The target is a YodC family protein from Gammaproteobacteria.

Target sequence: MSVKFKDGTVVKLKSGGPDMTVNSYSSAYDLYLCRWFVSGEIKDEPFKEAELEEVSRKEVSLSVNQSLADY

Starting antibody Fv, with heavy (HC) and light (LC) chains each numbered sequentially: VH: EVQLVESGGGLVQPGGSLRLSCAASGFSIDHRAPHWVRQAPGKGLEWVASILARYSITSYADSVKGRFTISADTSKNTAYLQMNSLRAEDTAVYYCARESYYSDDGGSGSFFLDYWGQGTLVTVSS VL: DIQMTQSPSSLSASVGDRVTITCRASQSIGNGLAWYQQKPGKAPKLLIYSNSRLHSGVPSRFSGSRSGTDFTLTISSLQPEDFATYYCQQYGSDEPKLTFGQGTKVEIK

All structures and effects described here are computed predictions, and none was measured experimentally.

## Candidate 1: HC Y55F and G109I

Following HC Y55F and G109I, predicted binding was enhanced, and this candidate became the template. The starting antibody had no reliable pose. Now Phe55 in CDR-H2 lay against target Leu31, Pro46 and Lys48, while Ile109 in CDR-H3 covered target Ser24, Tyr25, Ser26 and Leu33. Both mutations made the binder more hydrophobic beside a target leucine, which plausibly helped, though their contributions could not be separated.

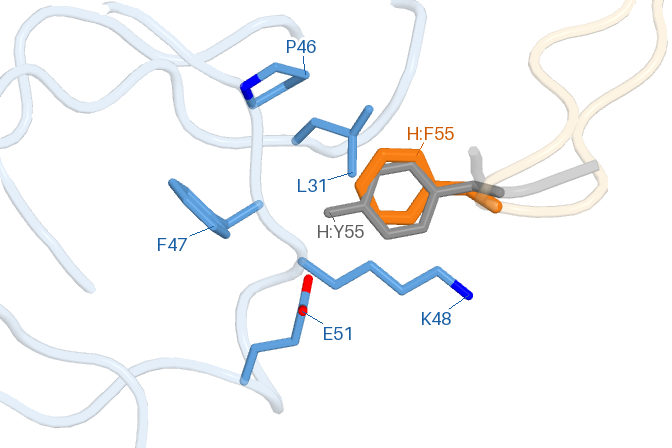
HC Y55F near target Leu31, Pro46 and Lys48, with the old side chain gray, the new one orange and the target blue. Throughout, dashed lines are the polar contacts of just the one model drawn; only those that persist from model to model count as bonds in the text.

## Candidate 2: HC S103K and G107A

The HC S103K and G107A variant was expected to bind on par with the template and was not kept. In CDR-H3, Ser103 had hydrogen-bonded to target Asn23 and Ser24. Lys103 reached the Asn23 backbone, rested on Ser24 and formed a salt bridge with target Asp7, while Ala107 lost glycine's faint contacts. Elsewhere, the salt bridge from HC Arg32 to target Glu45 and the hydrogen bond from HC Tyr101 to the target Asp44 backbone disappeared, perhaps cancelling any gain.

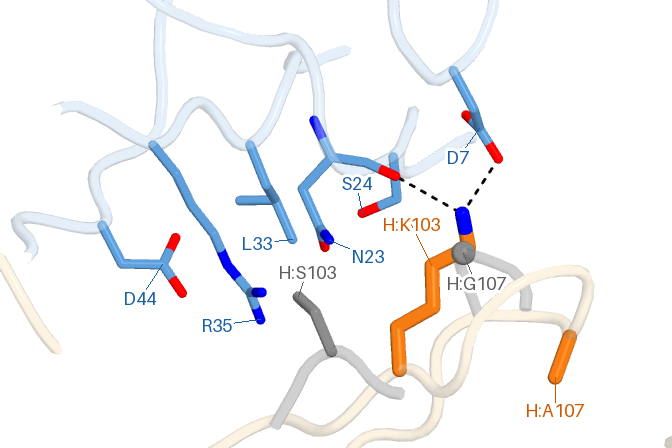
HC S103K and G107A with target Asp7, Asn23 and Ser24.

## Candidate 3: HC F55M

Under HC F55M, predicted affinity went down, and the template stayed. Phe55 had rested on target Leu31, Pro46 and Lys48, whereas the methionine variant could not be placed reliably. Hydrophobicity alone was apparently insufficient, and a flat, rigid ring may fit this patch better than a flexible chain.

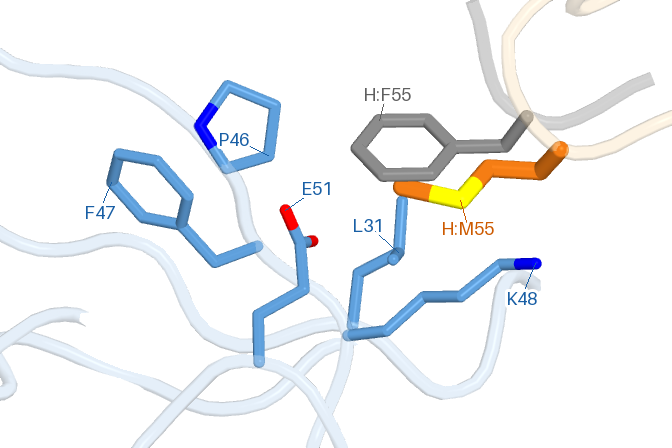
HC F55M beside target Leu31, Pro46 and Lys48.

## Candidate 4: HC D104L and LC P96D

With HC D104L and LC P96D applied, modelled binding was greatly reduced, and both were discarded. No dependable pose remained. HC Asp104 had only grazed target Asn23, but LC Pro96 in CDR-L3 had sat against target Ala28 and Tyr29. A charge on that largely nonpolar loop surface could be costly, although either mutation may have been responsible.

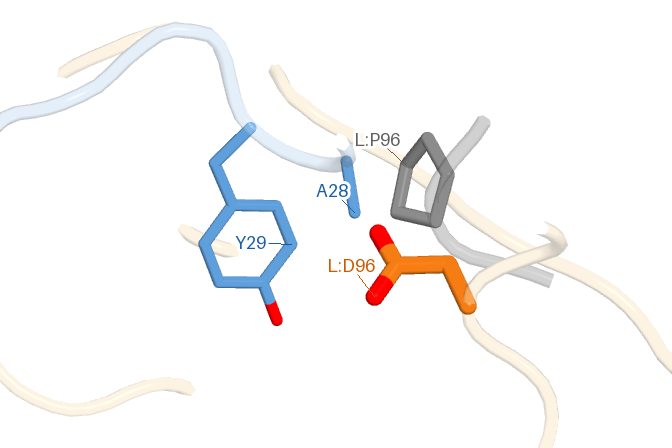
LC P96D next to target Ala28 and Tyr29.

## Candidate 5: HC E99K and LC S93E

With HC E99K and LC S93E, the binder was predicted to bind far less tightly, so the template was retained. HC Glu99 in CDR-H3 had touched and hydrogen-bonded to target Tyr29, and the LC Ser93 backbone had hydrogen-bonded to target Ser27 and the Ala28 backbone. The variant had no credible pose. Lysine cannot replace glutamate as a hydrogen-bond acceptor, and the larger LC Glu93 may have disturbed the close backbone approach.

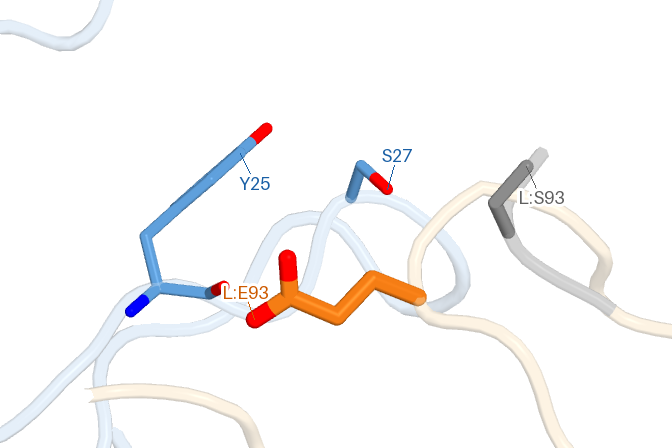
LC S93E near target Tyr25 and Ser27, with the variant laid onto the earlier design's pose.

## Candidate 6: HC G107T

Following HC G107T, computed binding was essentially unaltered, and glycine stayed. Gly107 had brushed target Asp7, Asn23 and Ser24, whereas threonine made no lasting contact. As in the candidate containing G107A, HC Arg32 lost its salt bridge to target Glu45. A side chain here seemed to offer the target nothing.

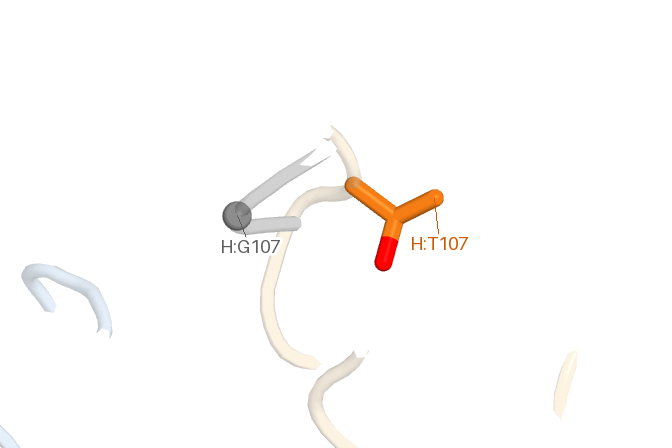
HC G107T, with the old binder laid onto the new pose and no target residue close enough to draw.

## Candidate 7: HC F111A and LC Y91N

The HC F111A and LC Y91N variant was expected to bind much more weakly than the template and was dropped. HC Phe111 in CDR-H3 had leaned on target Tyr29, and LC Tyr91 in CDR-L3 on target Ala28. Removing both rings probably stripped away much of the surface holding this target loop, and the pose became unreliable.

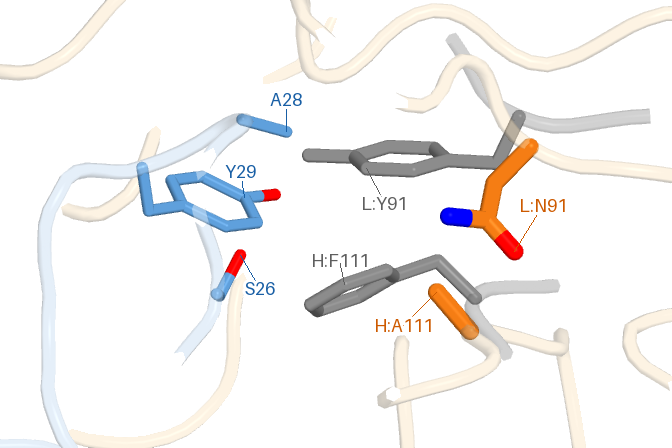
LC Y91N and HC F111A around target Ser26, Ala28 and Tyr29.

## Candidate 8: HC F55I and Y101L

Under HC F55I and Y101L, predicted affinity fell steeply, and neither was adopted. Phe55 had covered target Leu31, Pro46 and Lys48, while Tyr101 in CDR-H3 had touched target Leu33 and hydrogen-bonded to the Asp44 backbone. No trustworthy pose survived. The aliphatic replacements lacked broad ring faces, and leucine's side chain could not make that hydrogen bond, so either loss may have mattered.

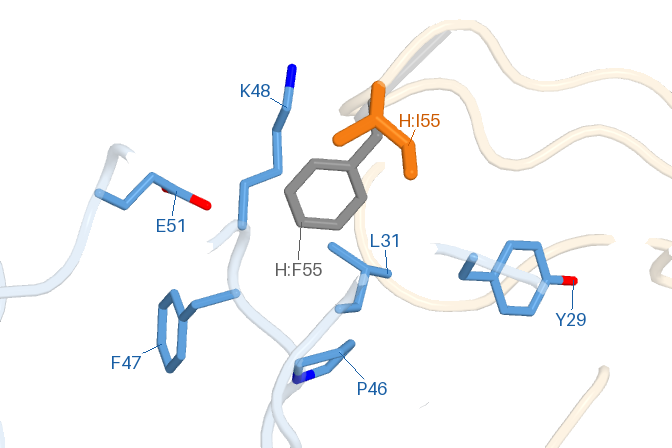
HC F55I with target Leu31, Pro46 and Lys48.

## Candidate 9: HC S103T and LC G92V

With HC S103T and LC G92V applied, predicted binding was maintained, and the template did not change. HC Thr103 preserved serine's hydrogen bonds to target Asn23 and Ser24 and added packing against them, so a branched side chain evidently fitted. LC Val92, like the glycine before it, only skimmed target Ala28.

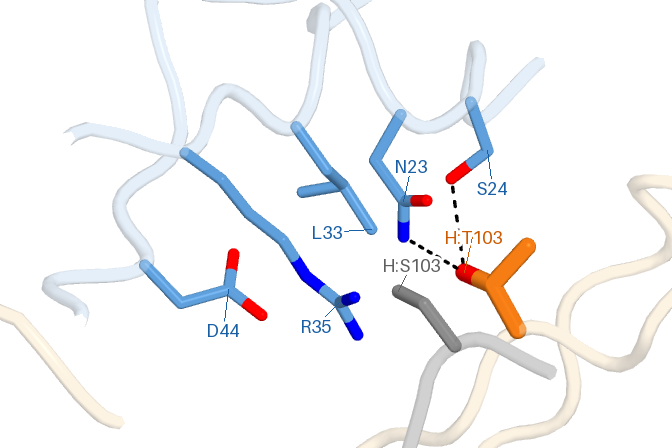
HC S103T beside target Asn23 and Ser24.

## Candidate 10: HC Y101W

With HC Y101W, the binder appeared in the model to bind more tightly, and this candidate became the template. Tyrosine had contacted target Leu33 and hydrogen-bonded to the Asp44 backbone. Tryptophan kept Leu33, also hydrogen-bonded to Asp44, and extended its packing over Asp44 and Pro46. The larger indole probably covered these strands more fully while still supplying a donor.

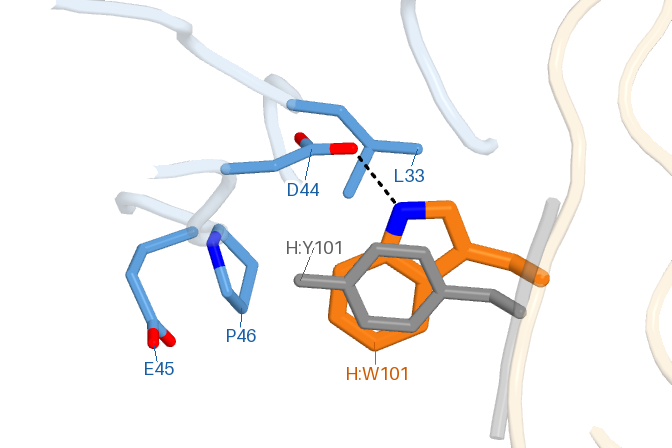
HC Y101W against target Leu33, Asp44 and Pro46.

## Candidate 11: LC D94E

Following LC D94E, predicted binding was about the same, and the mutation was left out. Both acids at this CDR-L3 position made only glancing contact with target Ser27 and Ala28, so the extra length found no new partner.

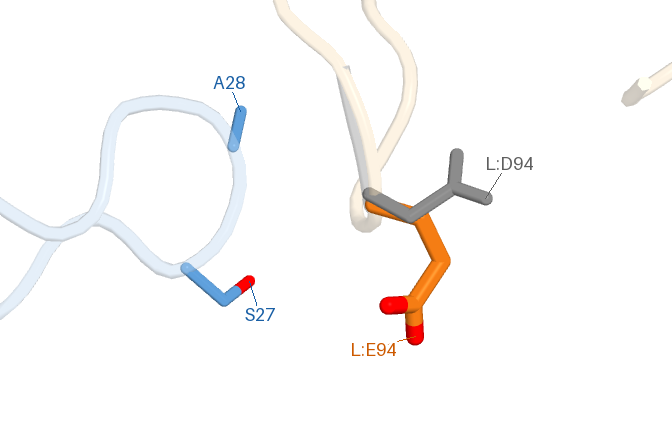
LC D94E near target Ser27 and Ala28.

## Candidate 12: HC F111W

The HC F111W variant was expected to match the template in binding and was not carried forward. Phe111 had lain against target Ser26 and Tyr29. Tryptophan kept Tyr29 but exchanged Ser26 for Leu33, and HC Trp101 gained contact with target Glu45. The bigger ring seemed to redistribute the packing without net benefit.

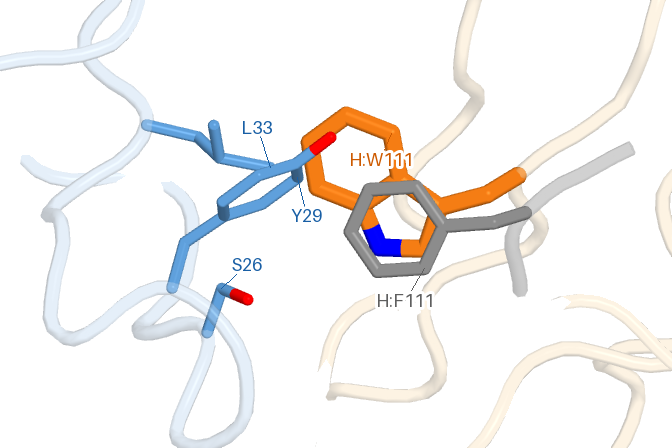
HC F111W among target Ser26, Tyr29 and Leu33.

## Candidate 13: HC L52E and S103N

Under HC L52E and S103N, computed affinity dropped sharply, and the template stood. Leu52 in CDR-H2 had pressed on target Tyr29, and Ser103 had hydrogen-bonded to target Asn23 and Ser24. The variant yielded no convincing pose. Since position 103 had accepted lysine and threonine, a carboxylate replacing leucine against the tyrosine was the likelier cause, though it was not tested alone.

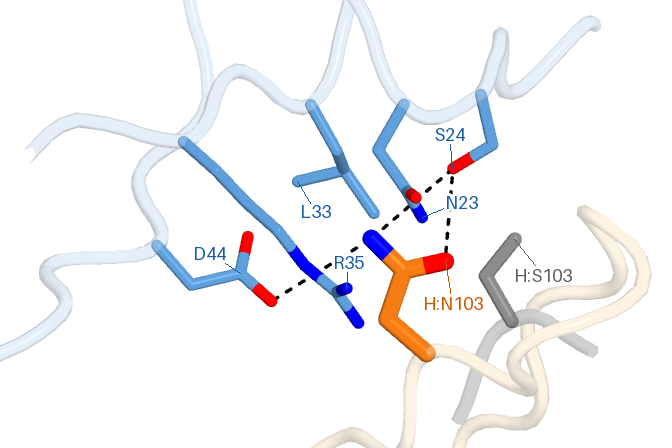
HC S103N near target Asn23 and Ser24.

## Candidate 14: HC S103V and F111Y

With HC S103V and F111Y applied, predicted binding was greatly enhanced, and the pair entered the template. Val103 traded serine's hydrogen bonds for packing on target Asn23 and Ser24. Tyr111 kept its ring on target Tyr29 and turned phenylalanine's contact with Ser26 into a hydrogen bond. The HC Gly107 backbone also gained a hydrogen bond to target Ser24. Together these changes may have seated CDR-H3 more snugly along the strand, but neither mutation could be credited alone.

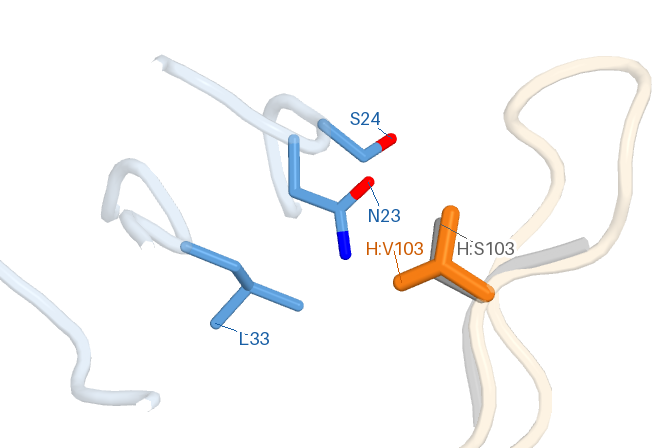
HC S103V with target Asn23, Ser24 and Leu33.

## Candidate 15: HC I109S and LC P96D

With HC I109S and LC P96D, the binder was predicted to bind much less tightly, and both were rejected. HC Ile109 had covered target Ser24, Ser26 and Leu33, and LC Pro96 had touched target Tyr29. Polar residues replaced both nonpolar side chains, and no reliable pose was found. This second setback involving P96D strengthened the suspicion against it, but left the cost of I109S unresolved.

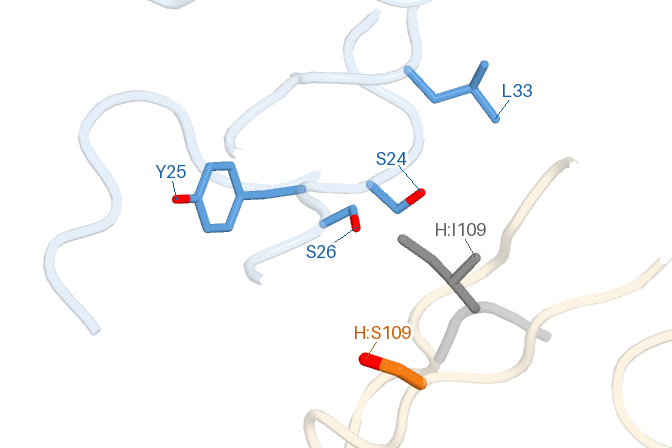
HC I109S facing target Ser24, Ser26 and Leu33.

## Candidate 16: LC H55Q and P96L

Following LC H55Q and P96L, modelled binding was practically unchanged, and the template was kept. LC position 55 in CDR-L2 made no persistent target contact with either residue. Leu96 preserved proline's contact with target Tyr29 and also reached Ala28, suggesting that nonpolar character mattered more here than the proline ring.

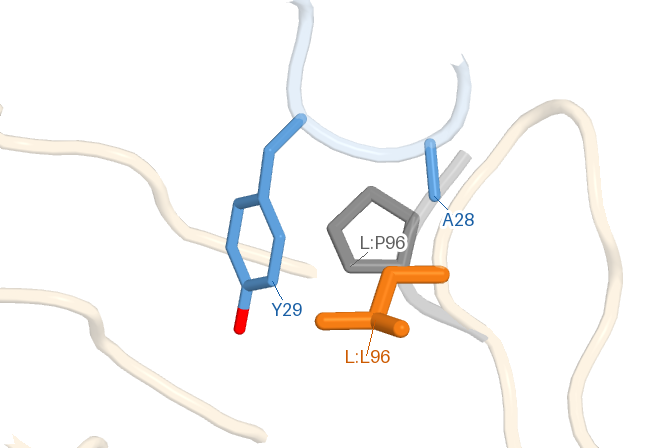
LC P96L against target Ala28 and Tyr29.

## Candidate 17: HC H31N

The HC H31N variant was expected to bind about as well as the template and was not adopted. In CDR-H1, asparagine stayed against target Glu45 but lost histidine's hydrogen bond to it. That bond seemed dispensable, perhaps because HC Arg32 and Arg54 also engaged Glu45 in the template.

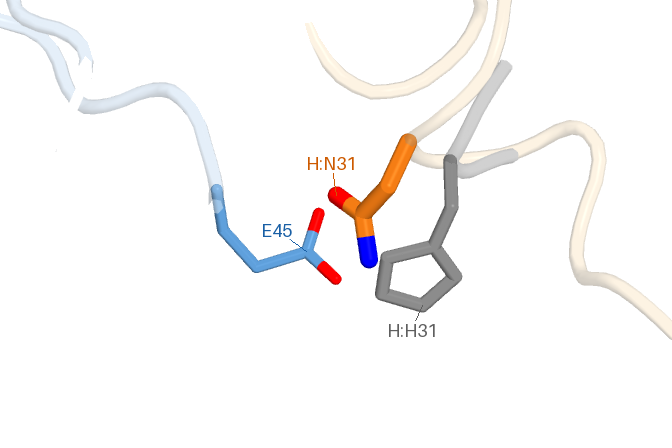
HC H31N beside target Glu45.

## What the predictions favored

The best design was candidate 14, carrying HC Y55F, Y101W, S103V, G109I and F111Y. It was predicted to bind far better than the starting antibody, with a moderately confident interface.

Final sequence: VH: EVQLVESGGGLVQPGGSLRLSCAASGFSIDHRAPHWVRQAPGKGLEWVASILARFSITSYADSVKGRFTISADTSKNTAYLQMNSLRAEDTAVYYCARESWYVDDGGSISYFLDYWGQGTLVTVSS VL: DIQMTQSPSSLSASVGDRVTITCRASQSIGNGLAWYQQKPGKAPKLLIYSNSRLHSGVPSRFSGSRSGTDFTLTISSLQPEDFATYYCQQYGSDEPKLTFGQGTKVEIK

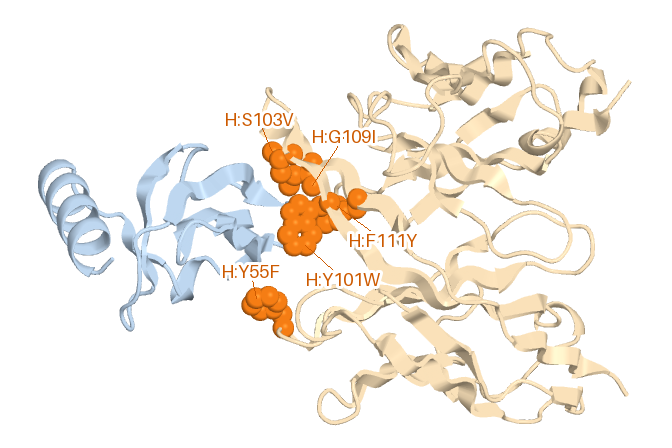
The final complex, with the target pale blue, the binder pale orange and side chains differing from the start as orange spheres.

The predictions favored a largely nonpolar enclosure for target Tyr29, built from HC Leu52, Ile57 and Tyr111 and LC Pro96, with HC Glu99 supplying a hydrogen bond. LC Tyr91 and the LC Ser93 backbone held the adjoining target Ala28 and Ser27.

On the target's strands, they favored phenylalanine at HC 55 over Leu31 and Pro46, and tryptophan at HC 101 over Leu33, Asp44 and Pro46. Target Asn23, Ser24 and Ser26 were best served by branched nonpolar residues at HC 103 and 109, together with the HC Tyr111 hydroxyl and the HC Gly107 backbone, although these features were gained through paired mutations. Target Glu45 drew positive charge from HC Arg32 and Arg54.

The predictions argued against giving up the rings at HC 55, 101 and 111 or LC 91, and against introducing or reversing charges around the target's Ser27 to Tyr29 loop. Apart from HC F55M, those warnings rested on double mutants. Changes at lightly engaged positions, namely HC 107 and LC 55, 92 and 94, brought no predicted gain.